Recognition of a DsrE family protein by a helical minibinder

A surface of acidic side chains and exposed backbone is awkward to recognize, because its polar groups are already well served by water, and a partner must compensate for each one it covers. The target here, a DsrE family protein from Halobacteria, presents such a surface to a 71-residue minibinder. All structures and changes in binding described are computed, not measured.

Target sequence: MAKHAFLLLSSPETPGKFANPLTYARQLDEAGHQVAVYFDGAATYWFDGIEDHPEPAVRAYEDAKELGLIAGVCDHCATFKGVADAVEAEGFEIQGTEHAPDVAGLVDDGYELHIV

Starting binder: SPTRAEREGFPAIAAARQAYNAGGPDAPRIIEENIALAQRLRAGSTDPRTRETLTRLISNMEKILRWARAQ

Predicted complex (target, then binder):
Amino acid sequence: MAKHAFLLLSSPETPGKFANPLTYARQLDEAGHQVAVYFDGAATYWFDGIEDHPEPAVRAYEDAKELGLIAGVCDHCATFKGVADAVEAEGFEIQGTEHAPDVAGLVDDGYELHIV
Amino acid sequence: SPTRAEREGFPAIAAARQAYNAGGPDAPRIIEENIALAQRLRAGSTDPRTRETLTRLISNMEKILRWARAQ
Repeated sequence: MAKHAFLLLSSPETPGKFANPLTYARQLDEAGHQVAVYFDGAATYWFDGIEDHPEPAVRAYEDAKELGLIAGVCDHCATFKGVADAVEAEGFEIQGTEHAPDVAGLVDDGYELHIV
Repeated sequence: SPTRAEREGFPAIAAARQAYNAGGPDAPRIIEENIALAQRLRAGSTDPRTRETLTRLISNMEKILRWARAQ
């Protein structure tokens, strides 16, 4: 059993950078590992028009969301990019005060970091 | 887009997952509380898609609960 954190940083214009790591996260969860996925930087644009992304990426996202694997969306990034309302509409909290992820905290808690 | 009940159900499984990942002695109790919340949301919903989504969230949290109890 291991802990894995996926930090998604890539623009949705590269949809494989979403479909693949979200599928990996689901596979690791099914194997009994502890998994958390974070949307950070340019990846927060994912939330602008989610249904417009390629179907395999949308399915991977919805599967991960229903498993509770999406642990956070960067509040600062989402607010700066004007997508905070879309993030909240998906059920994620936007507070505007703290960064997600707390990378040092993840490392201290034993997470291996996968930066995509 | 998620319905209002779905938007309230997704935080429940996220909280259950967070409790499981943290691994503290309260994790099973926290997961159980979030299962109960999702069950109440399902009971209050008449939309079949929303009820099906909440059923999947509850099933997923029940699996997480089994894992938390095995820790």

The binder's first helix runs from target Ala89, past the loop at Gly68, to the strand bearing Gln34 and Val35. Its third helix meets target Glu66, Leu67 and Asp29. Each variant is made from and compared with the baseline, the best design so far.

Against the baseline, the R7L/F10M variant loses heavily on predicted affinity. Binder Arg7 originally rests on target Ala89, and binder Phe10 on target Lys65 and Glu66. The variant has no reliable bound arrangement. Losing the long arginine or the flat ring could loosen this end of the helix, but their effects cannot be separated.

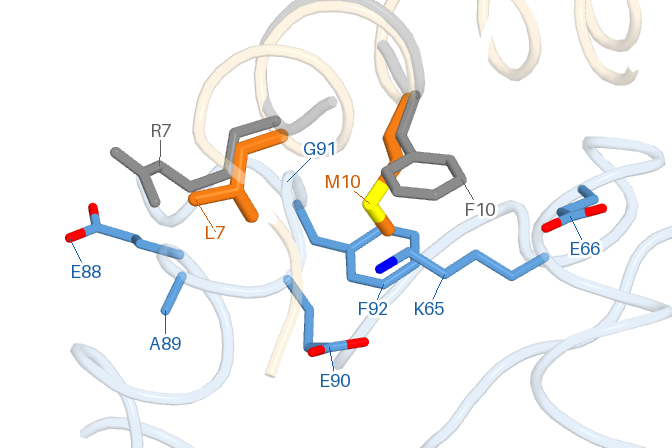
R7L/F10M overlaid on the baseline pose, with old side chains gray, new ones orange, and target residues, including Lys65, Glu66 and Ala89, blue. In every panel, a dashed line is a polar contact in that particular model; the discussion ignores those that don't recur across predictions.

Predicted binding with Y20R worsens sharply. Binder Tyr20 lies against target Gln34 and hydrogen-bonds to it through its own backbone. Arginine instead pairs with target Asp29, while binder Asn21 loses its bond to target Val35 and binder Trp67 leaves Asp29. The new salt bridge apparently cannot repay the contacts it displaces.

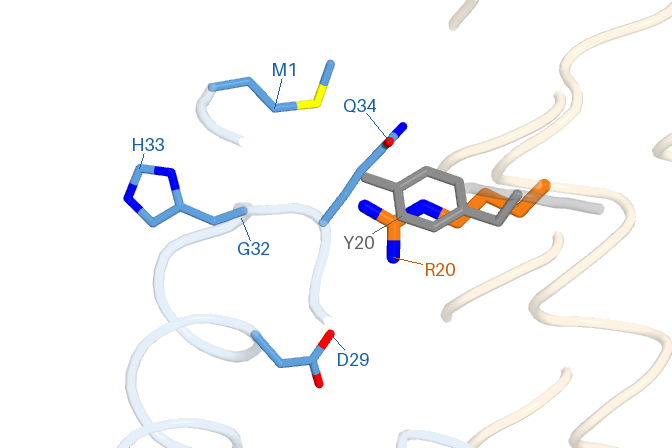
Y20R beside target Asp29 and Gln34.

Binding to the target after R56K is predicted to be much reduced. Both arginine and lysine reach from the third helix to form a salt bridge with target Glu66, so the contacts do not explain the loss. Arginine's broader hydrogen-bonding group may matter as well as its charge.

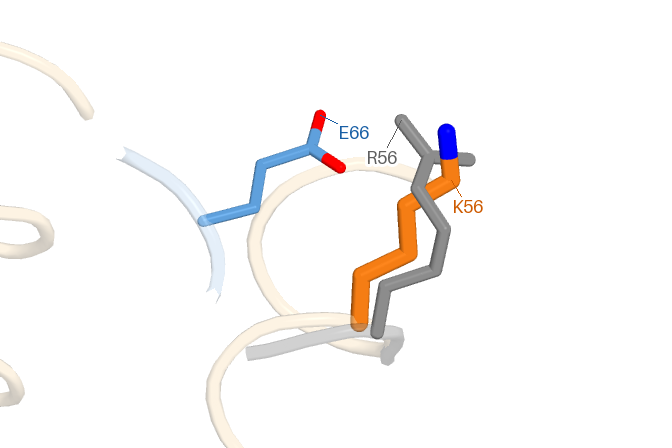
R56K beside target Glu66.

The A14P/R17A variant falls far below the baseline in predicted affinity. Binder Ala14 only grazes target Gly68, but binder Arg17 pairs with target Asp29, bonds to the Leu67 backbone and lies across Gly68 and Leu69. No dependable pose emerges afterward. Alanine cannot supply that network, and proline may also distort the helix.

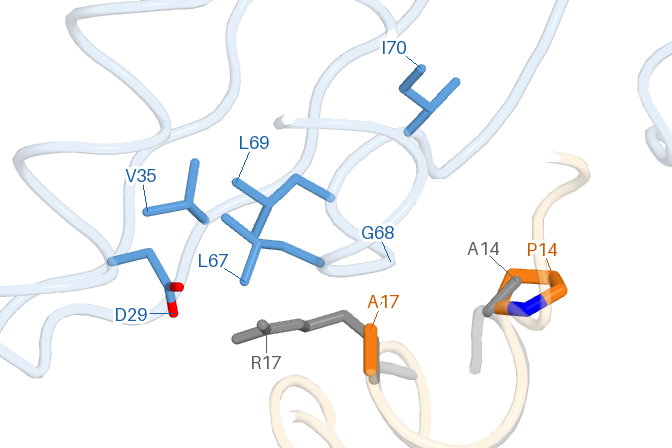
A14P/R17A overlaid on the baseline pose near target Asp29, Leu67 and Gly68.

Modelled binding with P2R/N21D worsens greatly. Binder Pro2, in a loop, skims target Ala89 and Glu90, while binder Asn21 bonds to the backbone of target Val35. The variant cannot be placed with confidence. Aspartate lacks the amide's hydrogen-bond donor, a plausible cause, although the edit is not isolated.

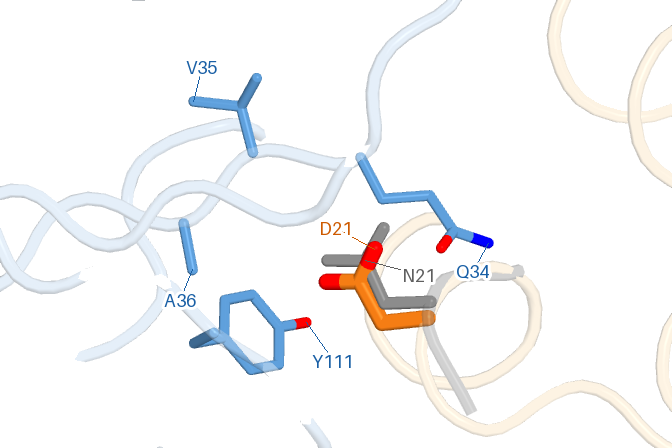
N21D overlaid on the baseline pose near target Gln34 and Val35.

Predicted binding after P2S is essentially unchanged. Serine brushes target Ala89 much as proline does, suggesting that the ring contributes little here. The baseline keeps proline.

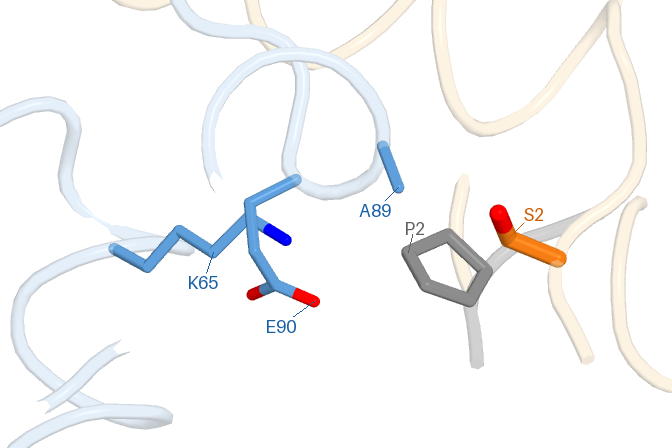
P2S beside target Ala89 and Glu90.

Against the baseline, N21Y/R56K loses by a wide margin on predicted affinity. Binder Tyr21 retains the bond to target Val35 and leans on Gln34, but binder Lys56 scarcely reaches target Glu66. Binder Tyr20 loses its backbone bond, and Phe10 and Arg17 lose some packing, though Arg7 gains target Gly91. Since R56K is costly alone, the new tyrosine's effect remains unclear.

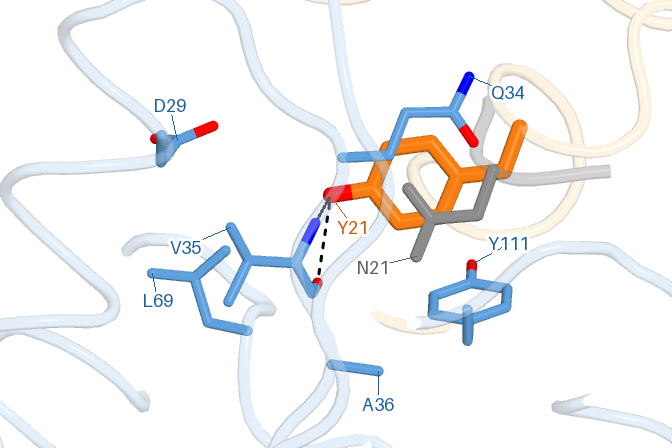
N21Y beside target Gln34, Val35 and Tyr111.

Computed binding with L57D/N60S worsens steeply. On the binder's third helix, Leu57 covers target Glu66, and Asn60 bonds to that residue's backbone while touching target Leu67. The variant yields no trustworthy pose. Aspartate would bring like charges together, and serine may be too short to preserve the bond.

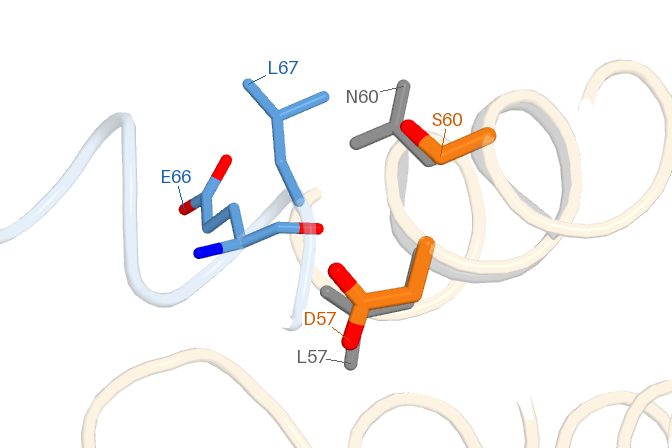
L57D/N60S overlaid on the baseline pose at target Glu66 and Leu67.

Binding after P2N/I13V/Y20W is predicted to improve. Binder Asn2 turns a glancing contact into a hydrogen bond to the backbone of target Ala89. Binder Val13 keeps isoleucine's contacts with target Leu67 and Gly68. The larger ring of binder Trp20 reaches target Met1 while preserving both interactions with Gln34. Either added contact could help, and all three edits enter the baseline together.

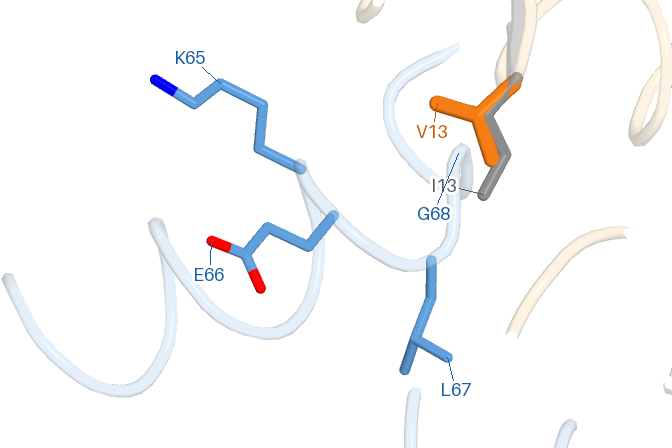
I13V beside target Leu67 and Gly68.

The N21D/N60M variant loses heavily to this baseline on predicted affinity. Both binder asparagines bond to target backbone, at Val35 and Glu66 respectively, and without them the pose is uncertain. Neither new side chain normally donates a hydrogen bond, which may explain the loss.

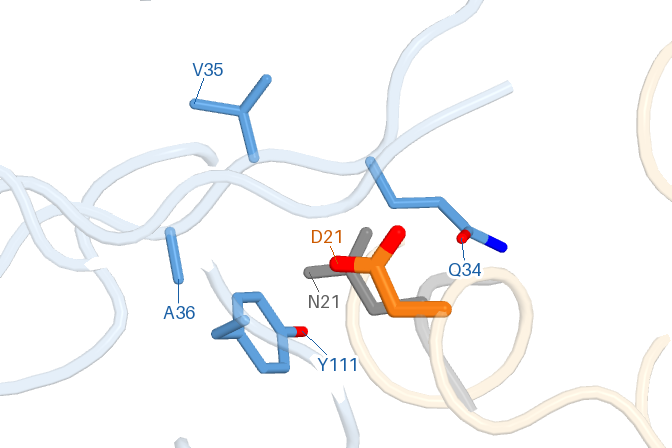
N21D overlaid on the baseline pose beside target Val35 and Ala36.

Predicted binding with R17H/Q71E worsens greatly. Binder His17 hydrogen-bonds to target Asp29 but lacks arginine's salt bridge and its contacts from Leu67 to Leu69. The binder's terminal Glu71 gives up a faint touch on target Met1. Binder Trp20 also loses its backbone bond, and Trp67 its contact with target Asp29. Histidine seems too short to span the site as arginine does, though the glutamate may share the blame.

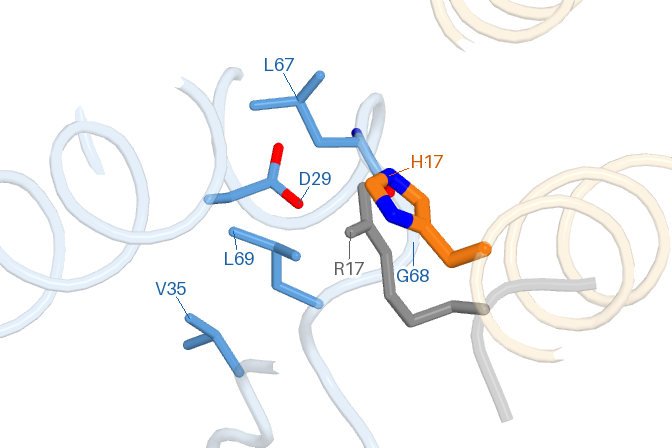
R17H beside target Asp29, Leu67 and Leu69.

Expected binding after R7Q/N21Q/T53A is much reduced. In the baseline, binder Arg7 meets target Ala89, binder Asn21 engages target Gln34 and Val35, and binder Thr53 hardly meets target Glu66. The variant has no convincing pose. Glutamine's extra carbon could misplace the amide at binder position 21, but any of the edits may contribute.

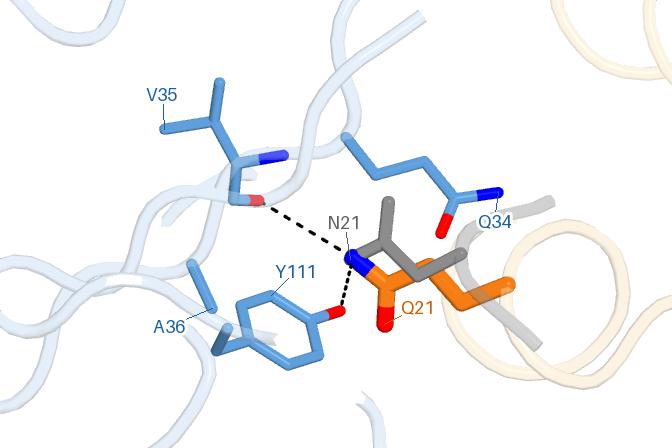
N21Q near target Gln34 and Val35.

Against the baseline, R56K/L57F loses badly on computed affinity. Both binder positions abandon target Glu66: lysine finds no lasting partner, and phenylalanine settles on target Gly41. The whole binder shifts, shedding contacts made by its Arg7, Pro11 and Val13. The bulkier ring may encourage this move, although R56K alone is already damaging.

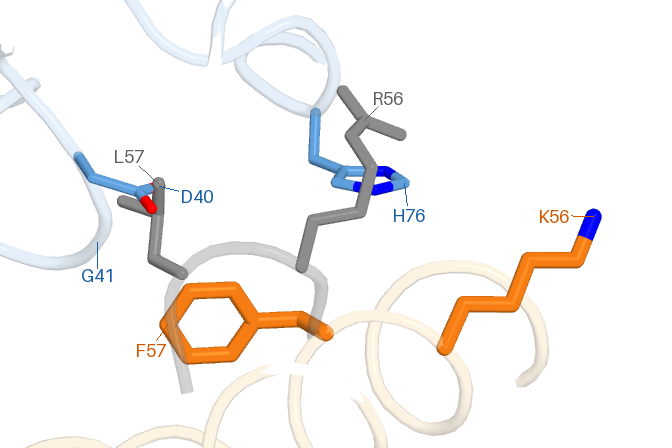
R56K/L57F near target Asp40, Gly41 and His76, with the old binder overlaid on the new pose.

Modelled binding with P11R improves. In the first helix, binder Pro11 lies against target Gly91. Arginine reaches target Glu93 instead, and binder Arg7 takes up Gly91. No salt bridge appears, but a long positive side chain probably suits this acidic neighborhood, and removing proline may steady the helix. The edit is carried forward.

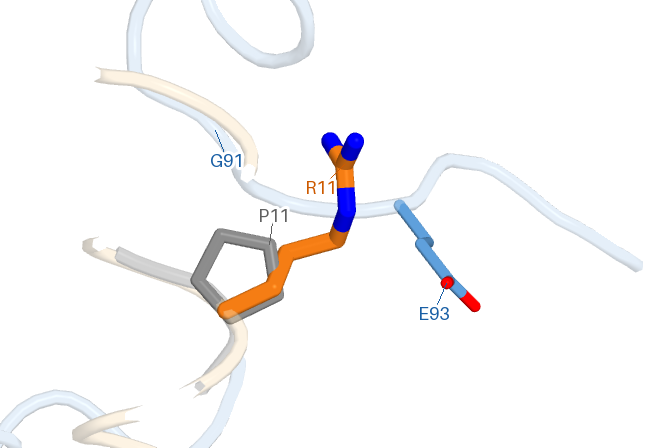
P11R beside target Gly91 and Glu93.

Binding after W20Y/W67R is predicted to be stronger. Binder Tyr20 keeps both interactions with target Gln34 but relinquishes Met1. On the third helix, binder Trp67 merely rests on target Asp29 and Gly32, whereas arginine forms a salt bridge with Asp29 and bonds to its backbone. Binder Val13 loses target Leu67. The polar pairing is the likelier source of the gain, though it is not tested alone. Both edits join the baseline.

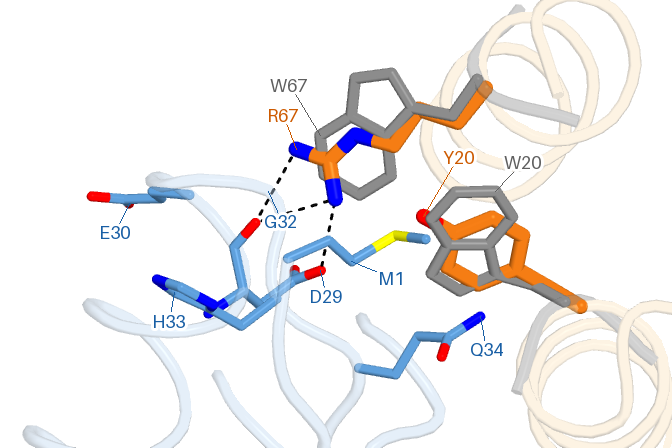
W20Y/W67R beside target Met1, Asp29 and Gln34.

The L57I/S59E/R66E variant roughly ties the baseline on predicted affinity. Binder Ile57 touches target Glu66 more lightly than leucine, while binder Asn2 gains a hydrogen bond to target Glu90. Binder positions 59 and 66 have no stable target contact before or after, which may be why they tolerate glutamate. The edits are not retained.

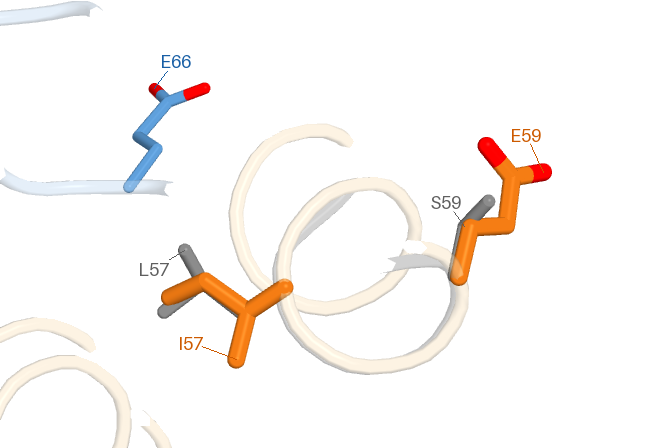
L57I/S59E with target Glu66.

Predicted binding with A14P worsens. Both residues only skim target Gly68 and Ile70. Binder Val13 trades target Glu66 for Leu67, and binder Asn21 gains a bond to target Tyr111. These changes offer no clear explanation, but proline lacks a backbone NH and may strain the first helix. Alanine stays.

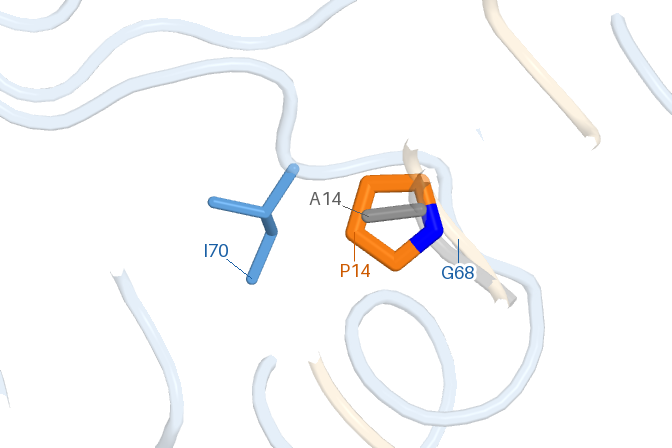
A14P beside target Gly68 and Ile70.

The best design carries P2N/P11R/I13V/W67R, with position 20 restored to tyrosine, and is predicted to bind far better than the start, in a confidently modelled pose.

Final binder: SNTRAEREGFRAVAAARQAYNAGGPDAPRIIEENIALAQRLRAGSTDPRTRETLTRLISNMEKILRRARAQ

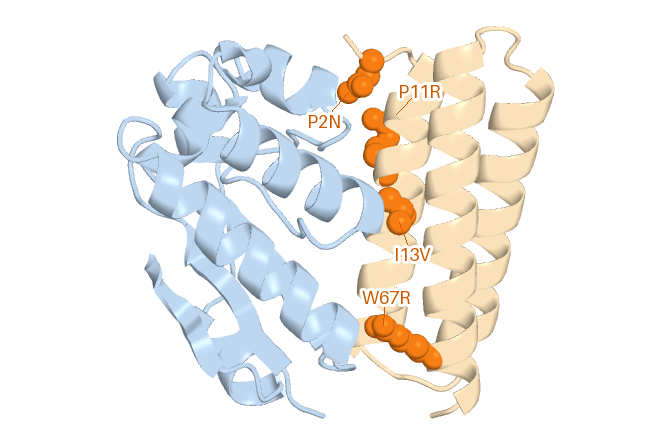
The final complex, with the target pale blue, the binder pale orange and the side chains of P2N/P11R/I13V/W67R as orange spheres.

The predictions favor a binder that meets this target's acids with arginine: binder Arg17 and Arg67 at target Asp29, binder Arg56 at target Glu66, and binder Arg11 alongside target Glu93. For exposed backbone they favor asparagine, with binder positions 21, 60 and, less certainly, 2 bonding to target Val35, Glu66 and Ala89. An aromatic ring at binder position 20 suits target Gln34, while binder Phe10, Val13 and Leu57 supply nonpolar packing around target Glu66.

The predictions disfavor lysine at binder position 56, arginine at 20 and proline at 14, each tested alone. Combined edits also argue against shortening binder Arg17, replacing Asn21 or Asn60, or putting an acid at position 57. Positive charge appears to help where its reach and geometry preserve the surrounding hydrogen bonds.